The target is the bacterial toxin 35 domain-containing protein of Staphylococcus aureus.

Target sequence: MQLKHMKKATQTAIKTKSFGKVLPSVANLGVNKRKHILASKHNWNKVTKNNWKDVSKVMSHVMRYGKQSRYKKSAYQKTLVMSGRTVVITYTRKNGNIYISNGWVK

Starting nanobody binder, numbered sequentially: EVQLQASGGGFVQPGGSLRLSCAASGSDFQIGNMGWFRQAPGKEREFVSAIMEDEGYHSYYADSVKGRFTISRDNSKNTVYLQMNSLRAEDTATYYCAPVEGIDGILVVLYWGQGTQVTVSS

Here is the predicted structure of the unmutated complex.
Amino acid sequence: MQLKHMKKATQTAIKTKSFGKVLPSVANLGVNKRKHILASKHNWNKVTKNNWKDVSKVMSHVMRYGKQSRYKKSAYQKTLVMSGRTVVITYTRKNGNIYISNGWVK
Amino acid sequence: EVQLQASGGGFVQPGGSLRLSCAASGSDFQIGNMGWFRQAPGKEREFVSAIMEDEGYHSYYADSVKGRFTISRDNSKNTVYLQMNSLRAEDTATYYCAPVEGIDGILVVLYWGQGTQVTVSS
Repeated sequence: MQLKHMKKATQTAIKTKSFGKVLPSVANLGVNKRKHILASKHNWNKVTKNNWKDVSKVMSHVMRYGKQSRYKKSAYQKTLVMSGRTVVITYTRKNGNIYISNGWVK
Repeated sequence: EVQLQASGGGFVQPGGSLRLSCAASGSDFQIGNMGWFRQAPGKEREFVSAIMEDEGYHSYYADSVKGRFTISRDNSKNTVYLQMNSLRAEDTATYYCAPVEGIDGILVVLYWGQGTQVTVSS
């Protein structure tokens, strides 16, 4: 759903609640994306248990508090140091919405 | 670490103007989508305005402030502003800025910054 469609159709439905644990953009990732993110090469075990419940919380924390920068031509990343390691989440922006692409621990 | 600080509040007479500022600390933080929210005593925190990136910047306003308030950003100063004109008593509130994202067509607040008090009274 694109934000400009939301602007036109449902401005009164704009939700302003802060999400305390897992962001919807992370929680709604499909099974194949979750499996890709949890691959052993991504080193999640350096900062948390390598399962979706724990990794999704770390990813959400990085999306909330991480430092945004450009990742590639049309993509963004957020980074945050946790347990001495840099956690990276990459995403794209389309029509005001974010779409998580990947995540890993350096 | 990133901290958001809203500033520029104060006392103003009805019909007056104020400009609020929201600045992020942290040299590498690039402000993304930002919103202004307010909370009057005894009320829930409500949406005021947002500026969102999508093929350029688009501004959104609550109906109660359209035509009176203008949101803007200065990327060189990493700052977002809320120009408030024709202020009314019902605009009295603590104003907060917050980073926001569009998720499935819903505006989601990522975390809250510190607020600034605006009081409109004769």

All structures and effects described here come from a predictive model rather than measurement, and real binding may differ.

The first variant changes the binder's phenylalanine 29 to arginine, isoleucine 106 to aspartate and valine 109 to tyrosine. In the parent, here the starting design, Phe29 grazes target Gly66, Val109 grazes target Phe19, and Ile106 has no stable contact. The variant is predicted to bind worse. It has no reliable pose, so contacts cannot explain the loss.

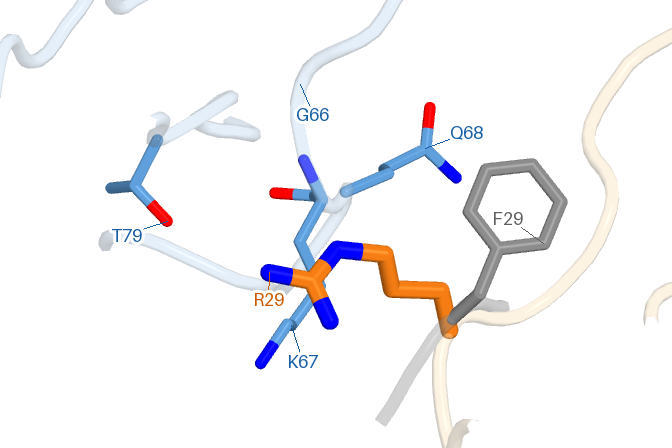
Phenylalanine 29 to arginine near target Gly66, Lys67 and Gln68, with the old side chain gray, the new one orange and target residues blue. Throughout, dashed lines are the polar contacts of just the one model drawn; the discussion ignores those that don't recur across predictions.

Asparagine 33 to glutamine is paired with methionine 52 to valine. The old residues lightly touch target Arg93 and Gly96, respectively. With these edits introduced, predicted affinity falls. The binder's placement is uncertain, and the two effects cannot be separated.

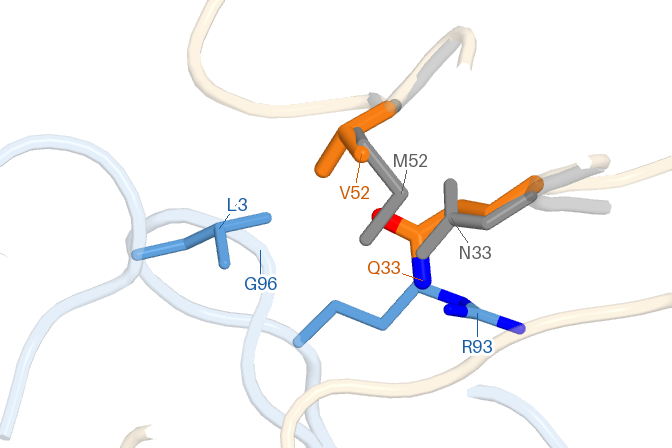
Asparagine 33 to glutamine and methionine 52 to valine, with target Leu3, Arg93 and Gly96.

The next edits are glutamine 30 to arginine, glutamate 53 to asparagine and isoleucine 106 to valine. Gln30 brushes target Gln68, Glu53 brushes target Arg70, Tyr76 and Arg93, and Ile106 has no regular partner. The computed affinity trails that of the parent. No pose is dependable, although a more positive binder may be a poor match for the nearby target arginines.

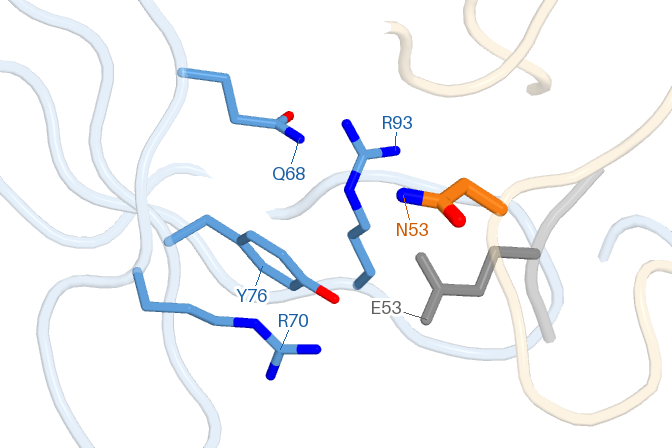
Glutamate 53 to asparagine, with target Gln68, Arg70, Tyr76 and Arg93.

The binder is altered by aspartate 28 to tryptophan, glycine 105 to glutamate and valine 109 to glycine. The Gly105 backbone hydrogen-bonds to target Asn97, while Asp28 and Val109 just reach target Gln68 and Phe19. Its modelled grip is loosened, and no clear pose emerges. The CDR3 loop may need glycine's flexibility at 105.

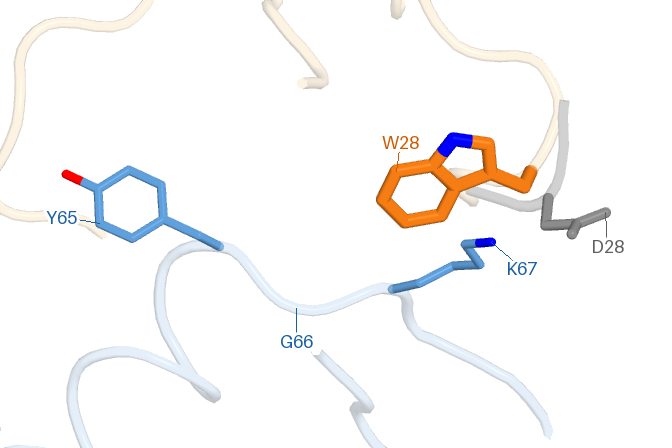
Aspartate 28 to tryptophan, with target Tyr65, Gly66 and Lys67.

Aspartate 28 to tryptophan is then combined with glycine 102 to tryptophan and glycine 105 to isoleucine. Besides the contacts of Asp28 and Gly105 just described, Gly102 pairs backbone to backbone with target Gly96 and Ile98. Predicted affinity declines. The complex is too uncertain to read, but bulky groups may hinder the loop's close backbone approach.

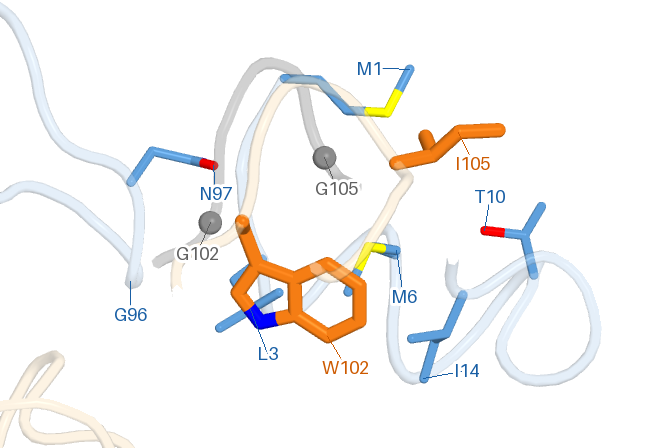
Glycine 102 to tryptophan and glycine 105 to isoleucine, with target residues including Met6, Gly96 and Asn97.

Another variant carries aspartate 28 to alanine and tyrosine 111 to phenylalanine. Asp28 skims target Gln68, and Tyr111 rests against target Arg64 and Tyr65. The variant is expected to bind worse. Without a trustworthy pose the cause is unresolved, and the starting design remains the parent.

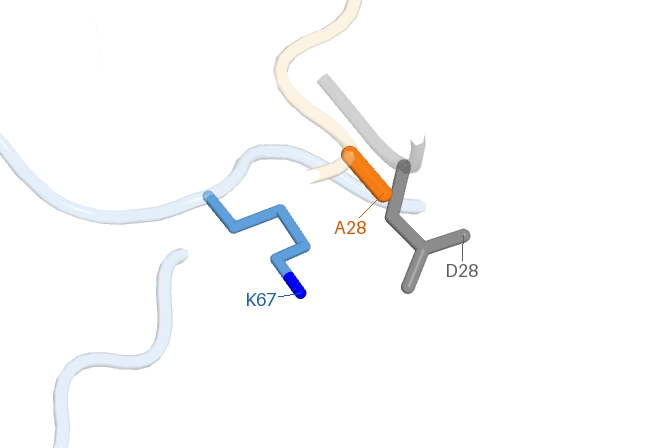
Aspartate 28 to alanine, with target Lys67.

Asparagine 33 to glutamine is next joined by isoleucine 103 to phenylalanine and valine 108 to tyrosine. Asn33 grazes target Arg93, Ile103 lies against target Ser25 with a backbone bond to Asn97, and Val108 contacts target Phe19. With these edits, predicted affinity rises sharply, and the variant becomes the parent. In a shifted pose, Gln33 hydrogen-bonds to target Arg93 and the Gly96 backbone. Phe103 covers target Pro24, Ser25 and Asn28, Tyr108 meets target Ala9 and Pro24, and binder Glu53 gains a salt bridge to target Arg93. Longer polar reach and broader aromatic packing probably help, though no edit is isolated.

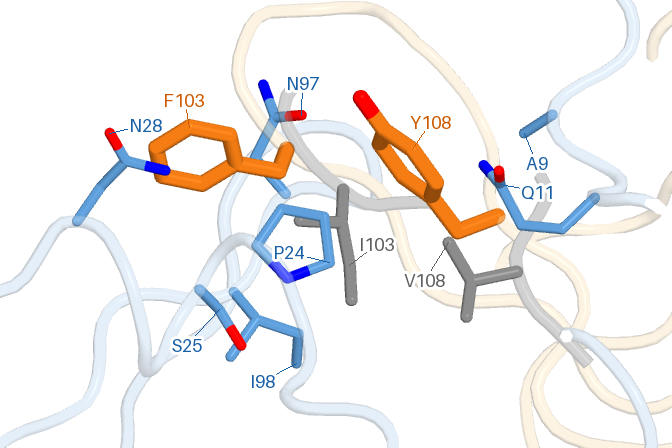
Isoleucine 103 to phenylalanine and valine 108 to tyrosine, with target residues including Ala9, Pro24, Ser25 and Asn28.

This parent receives glutamate 101 to phenylalanine and valine 109 to tyrosine. Glu101 forms a salt bridge with target Arg93 and leans on Ile98, while Val109 brushes target Ala9. The expected affinity trails the parent's. The binder adopts a different pose, with Phe101 on target Met6 and Lys67, and Tyr109 along target Lys7 to Ala9. These contacts apparently do not compensate for leaving the original arrangement and its charge pair.

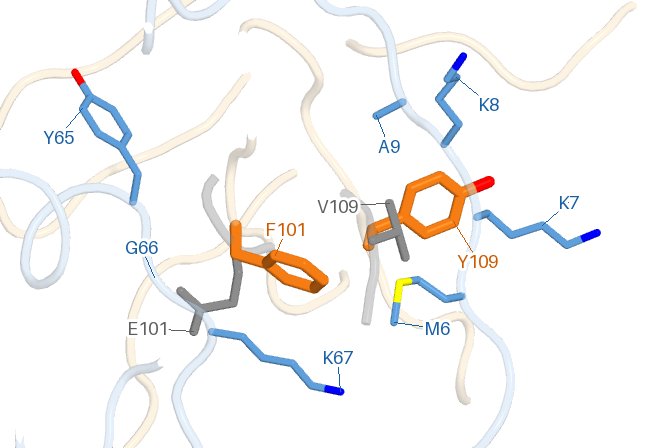
Valine 109 to tyrosine and glutamate 101 to phenylalanine, with target Met6 to Ala9 and Tyr65 to Lys67.

The binder is altered by phenylalanine 103 to tyrosine and tyrosine 108 to proline, at two rings that both contact target Pro24. Its predicted grip is greatly loosened. The pose changes, leaving Tyr103 only grazing target Gly96 and Pro108 only grazing target Lys21. The added hydroxyl may fit poorly, or proline may distort the loop.

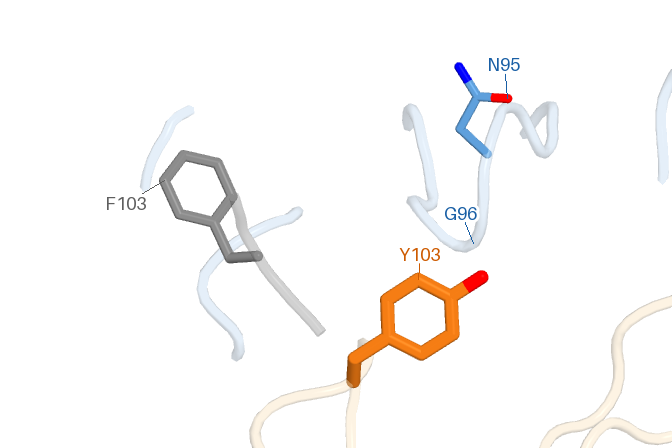
Phenylalanine 103 to tyrosine, with target Asn95 and Gly96.

The following edits are glycine 102 to arginine and aspartate 104 to glutamine. Gly102 bonds to the backbone of target Gly96 and Ile98, and Asp104 hardly reaches target Asn97. Computed affinity improves, and both edits are carried forward. Arg102 keeps the Ile98 bond and lies along target Gly96 and Asn97, while the Gln104 backbone bonds to Asn97. As the pose shifts, Phe103 trades its bond to Asn97 for packing against Ile98. A long, flexible side chain at 102 plausibly adds contact while preserving backbone pairing.

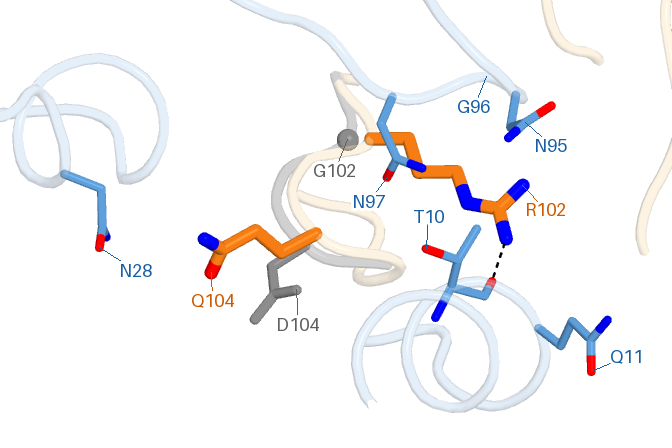
Glycine 102 to arginine and aspartate 104 to glutamine, with target residues including Asn95, Gly96 and Asn97.

A further variant takes arginine 102 to glycine, phenylalanine 103 to isoleucine and glutamine 104 to asparagine. Together the old residues engage target Gly96 to Ile98 and the helix bearing Pro24, Ser25 and Asn28. The variant is predicted to bind much worse. Backbone bonds persist in a shifted pose, but Gly102 loses the side-chain packing and Ile103 no longer reaches target Asn28. Backbone pairing thus seems to need support from side chains.

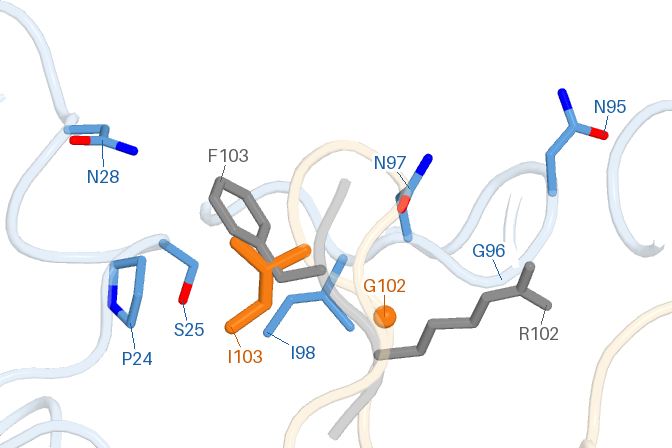
Phenylalanine 103 to isoleucine and arginine 102 to glycine, with target Pro24, Ser25, Asn28 and Asn95 to Ile98.

Arginine 102 to glycine and phenylalanine 103 to isoleucine are next accompanied by leucine 110 to aspartate. Leu110 sits against target Leu23 and Arg64, bonding to the latter through its backbone. With these edits, modelled affinity falls steeply. The pose shifts, Gly102 only brushes the target, and Ile103 retains just target Pro24. Asp110 forms a salt bridge with target Arg64 but gives up Leu23, and the new charge pair seems unable to offset the lost packing.

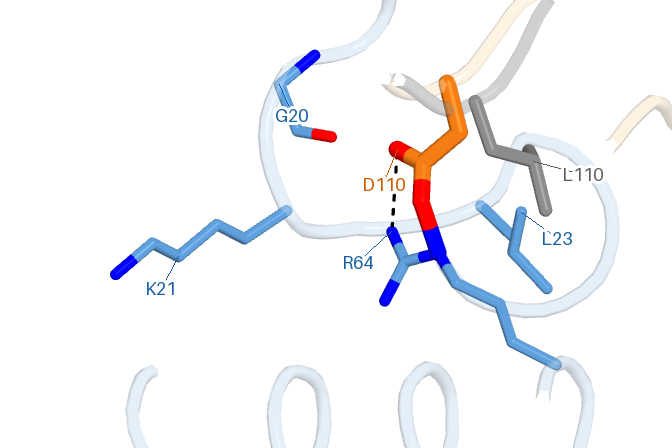
Leucine 110 to aspartate, with target Gly20, Lys21, Leu23 and Arg64.

The next variant combines aspartate 28 to leucine, tyrosine 108 to alanine and tyrosine 111 to aspartate. In this parent, Asp28 forms a salt bridge with target Lys67, Tyr108 contacts target Phe19 and Pro24, and Tyr111 covers target Arg64 and Tyr65. The predicted affinity trails the parent's by a wide margin. In a different pose, Leu28 has no lasting contact and Ala108 keeps only target Pro24. Asp111 makes a salt bridge to target Arg64 and a hydrogen bond to Tyr65, which appear insufficient to replace two rings and the original charge pair.

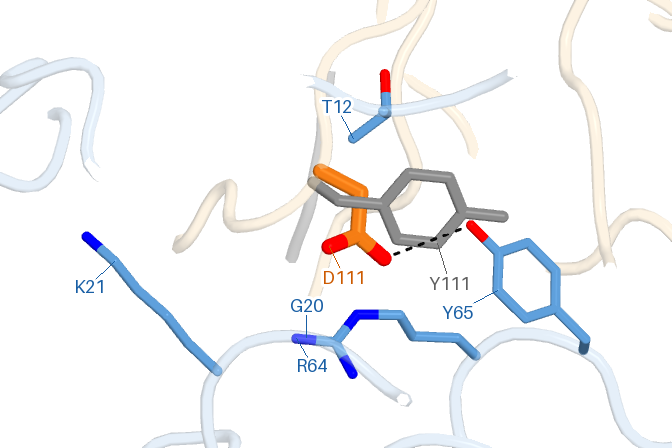
Tyrosine 111 to aspartate, with target residues including Lys21, Arg64 and Tyr65.

The binder is altered by isoleucine 106 to methionine and leucine 110 to isoleucine. Ile106 rests on target Lys15, and Leu110 on target Leu23 and Arg64. Its expected grip is loosened considerably. Both new residues keep these partners, but the backbone bond from 110 to Arg64 disappears. The pose shifts, and binder Gln33, Glu53 and Glu101 lose contacts. Isoleucine's branching near the backbone may be responsible, though the methionine cannot be excluded.

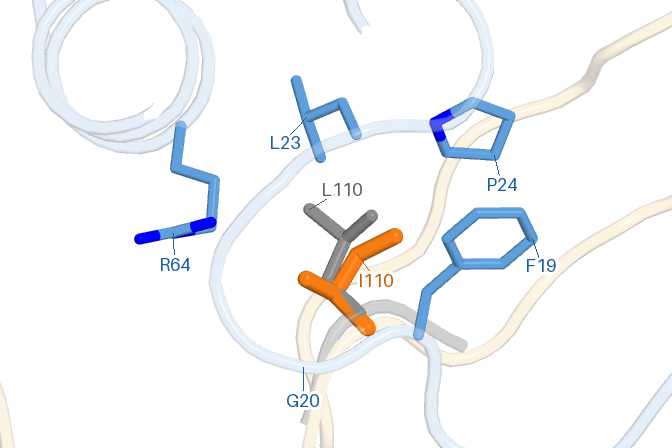
Leucine 110 to isoleucine, with target residues including Leu23, Pro24 and Arg64.

Arginine 102 to lysine is paired with tyrosine 111 to phenylalanine. Arg102 runs along target Gly96 to Ile98, and Tyr111 lies on target Arg64 and Tyr65. Predicted affinity improves, making this variant the parent. The pose shifts, and Lys102 keeps the arginine's contacts while adding a hydrogen bond to the backbone of target Asn95, a possible source of the gain. Phe111 preserves the ring packing, so the hydroxyl appears dispensable here. The earlier loss with this same edit may reflect its partner edit at 28 or the different parent.

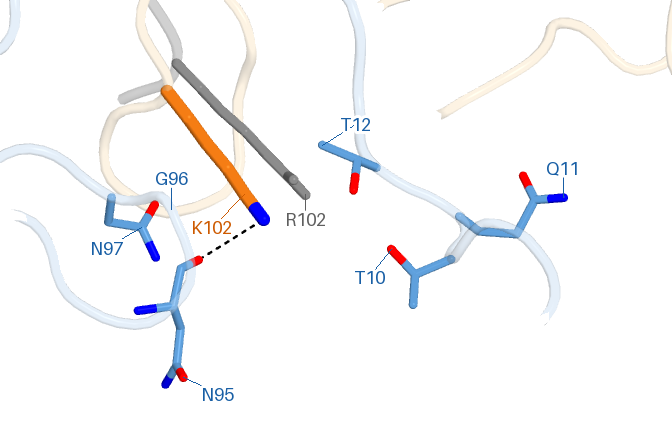
Arginine 102 to lysine, with target Thr10 to Thr12 and Asn95 to Asn97.

This parent receives aspartate 28 to asparagine, leucine 107 to glycine and tyrosine 108 to serine. Asp28 pairs with target Lys67, Leu107 contacts target Ile14 and bonds to the Lys15 backbone, and Tyr108 touches target Lys17 and Pro24. The variant is predicted to bind far worse. No reliable pose remains, plausibly because a charge and two large contact surfaces are removed together.

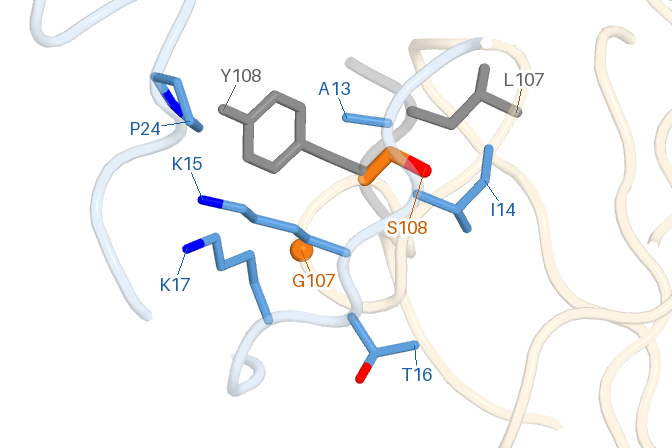
Leucine 107 to glycine and tyrosine 108 to serine, with target Ala13 to Lys17 and Pro24.

Glycine 105 to arginine is combined with leucine 107 to phenylalanine. Gly105 bonds to target Asn97, and Leu107 engages target Ile14 and Lys15. With these edits, computed affinity falls sharply. In the shifted pose neither new residue holds a steady contact, and binder framework residues Phe37 and Phe47 leave target Thr16 and Ile14. The larger side chains probably prevent the loop from seating as before.

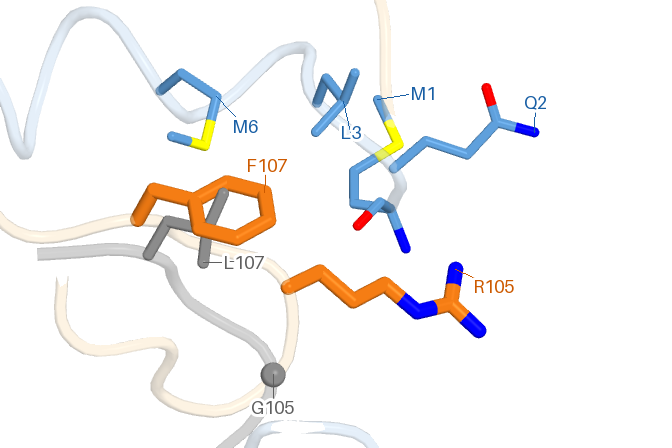
Leucine 107 to phenylalanine and glycine 105 to arginine, with target Met1 to Leu3 and Met6.

The best design carries Gln33, Lys102, Phe103, Gln104, Tyr108 and Phe111 in place of the starting residues. It has a confidently modelled interface and is predicted to bind far better than the starting design.

Final sequence: EVQLQASGGGFVQPGGSLRLSCAASGSDFQIGQMGWFRQAPGKEREFVSAIMEDEGYHSYYADSVKGRFTISRDNSKNTVYLQMNSLRAEDTATYYCAPVEKFQGILYVLFWGQGTQVTVSS

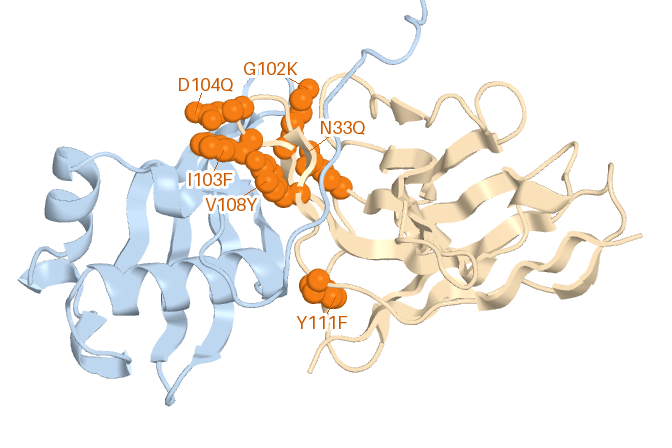
The final complex, with the target pale blue, the binder pale orange and side chains that differ from the start as orange spheres.

The predictions favor an interface carried mainly by CDR3. Its backbone bonds to target Asn97 and Ile98, with a long, flexible basic residue at binder position 102, glutamine at 104 and glycine at 105. Phenylalanine at 103 and tyrosine at 108 share the surface around target Pro24, and an aromatic ring at 111 covers target Arg64 and Tyr65. Leucine is favored at 107, against target Ile14, and at 110, against target Arg64. Outside this loop, binder Gln33 contacts target Arg93, and the acidic Asp28, Glu53 and Glu55 pair with target Lys67, Arg93 and Lys4, respectively.

The predictions disfavor replacing Gly105, removing the acids at 28, 53 or 101, shrinking the rings at 103 and 108, and exchanging the packing at 110 or 111 for a charge. Because every variant combines edits, these preferences are inferred from combinations rather than established for single positions.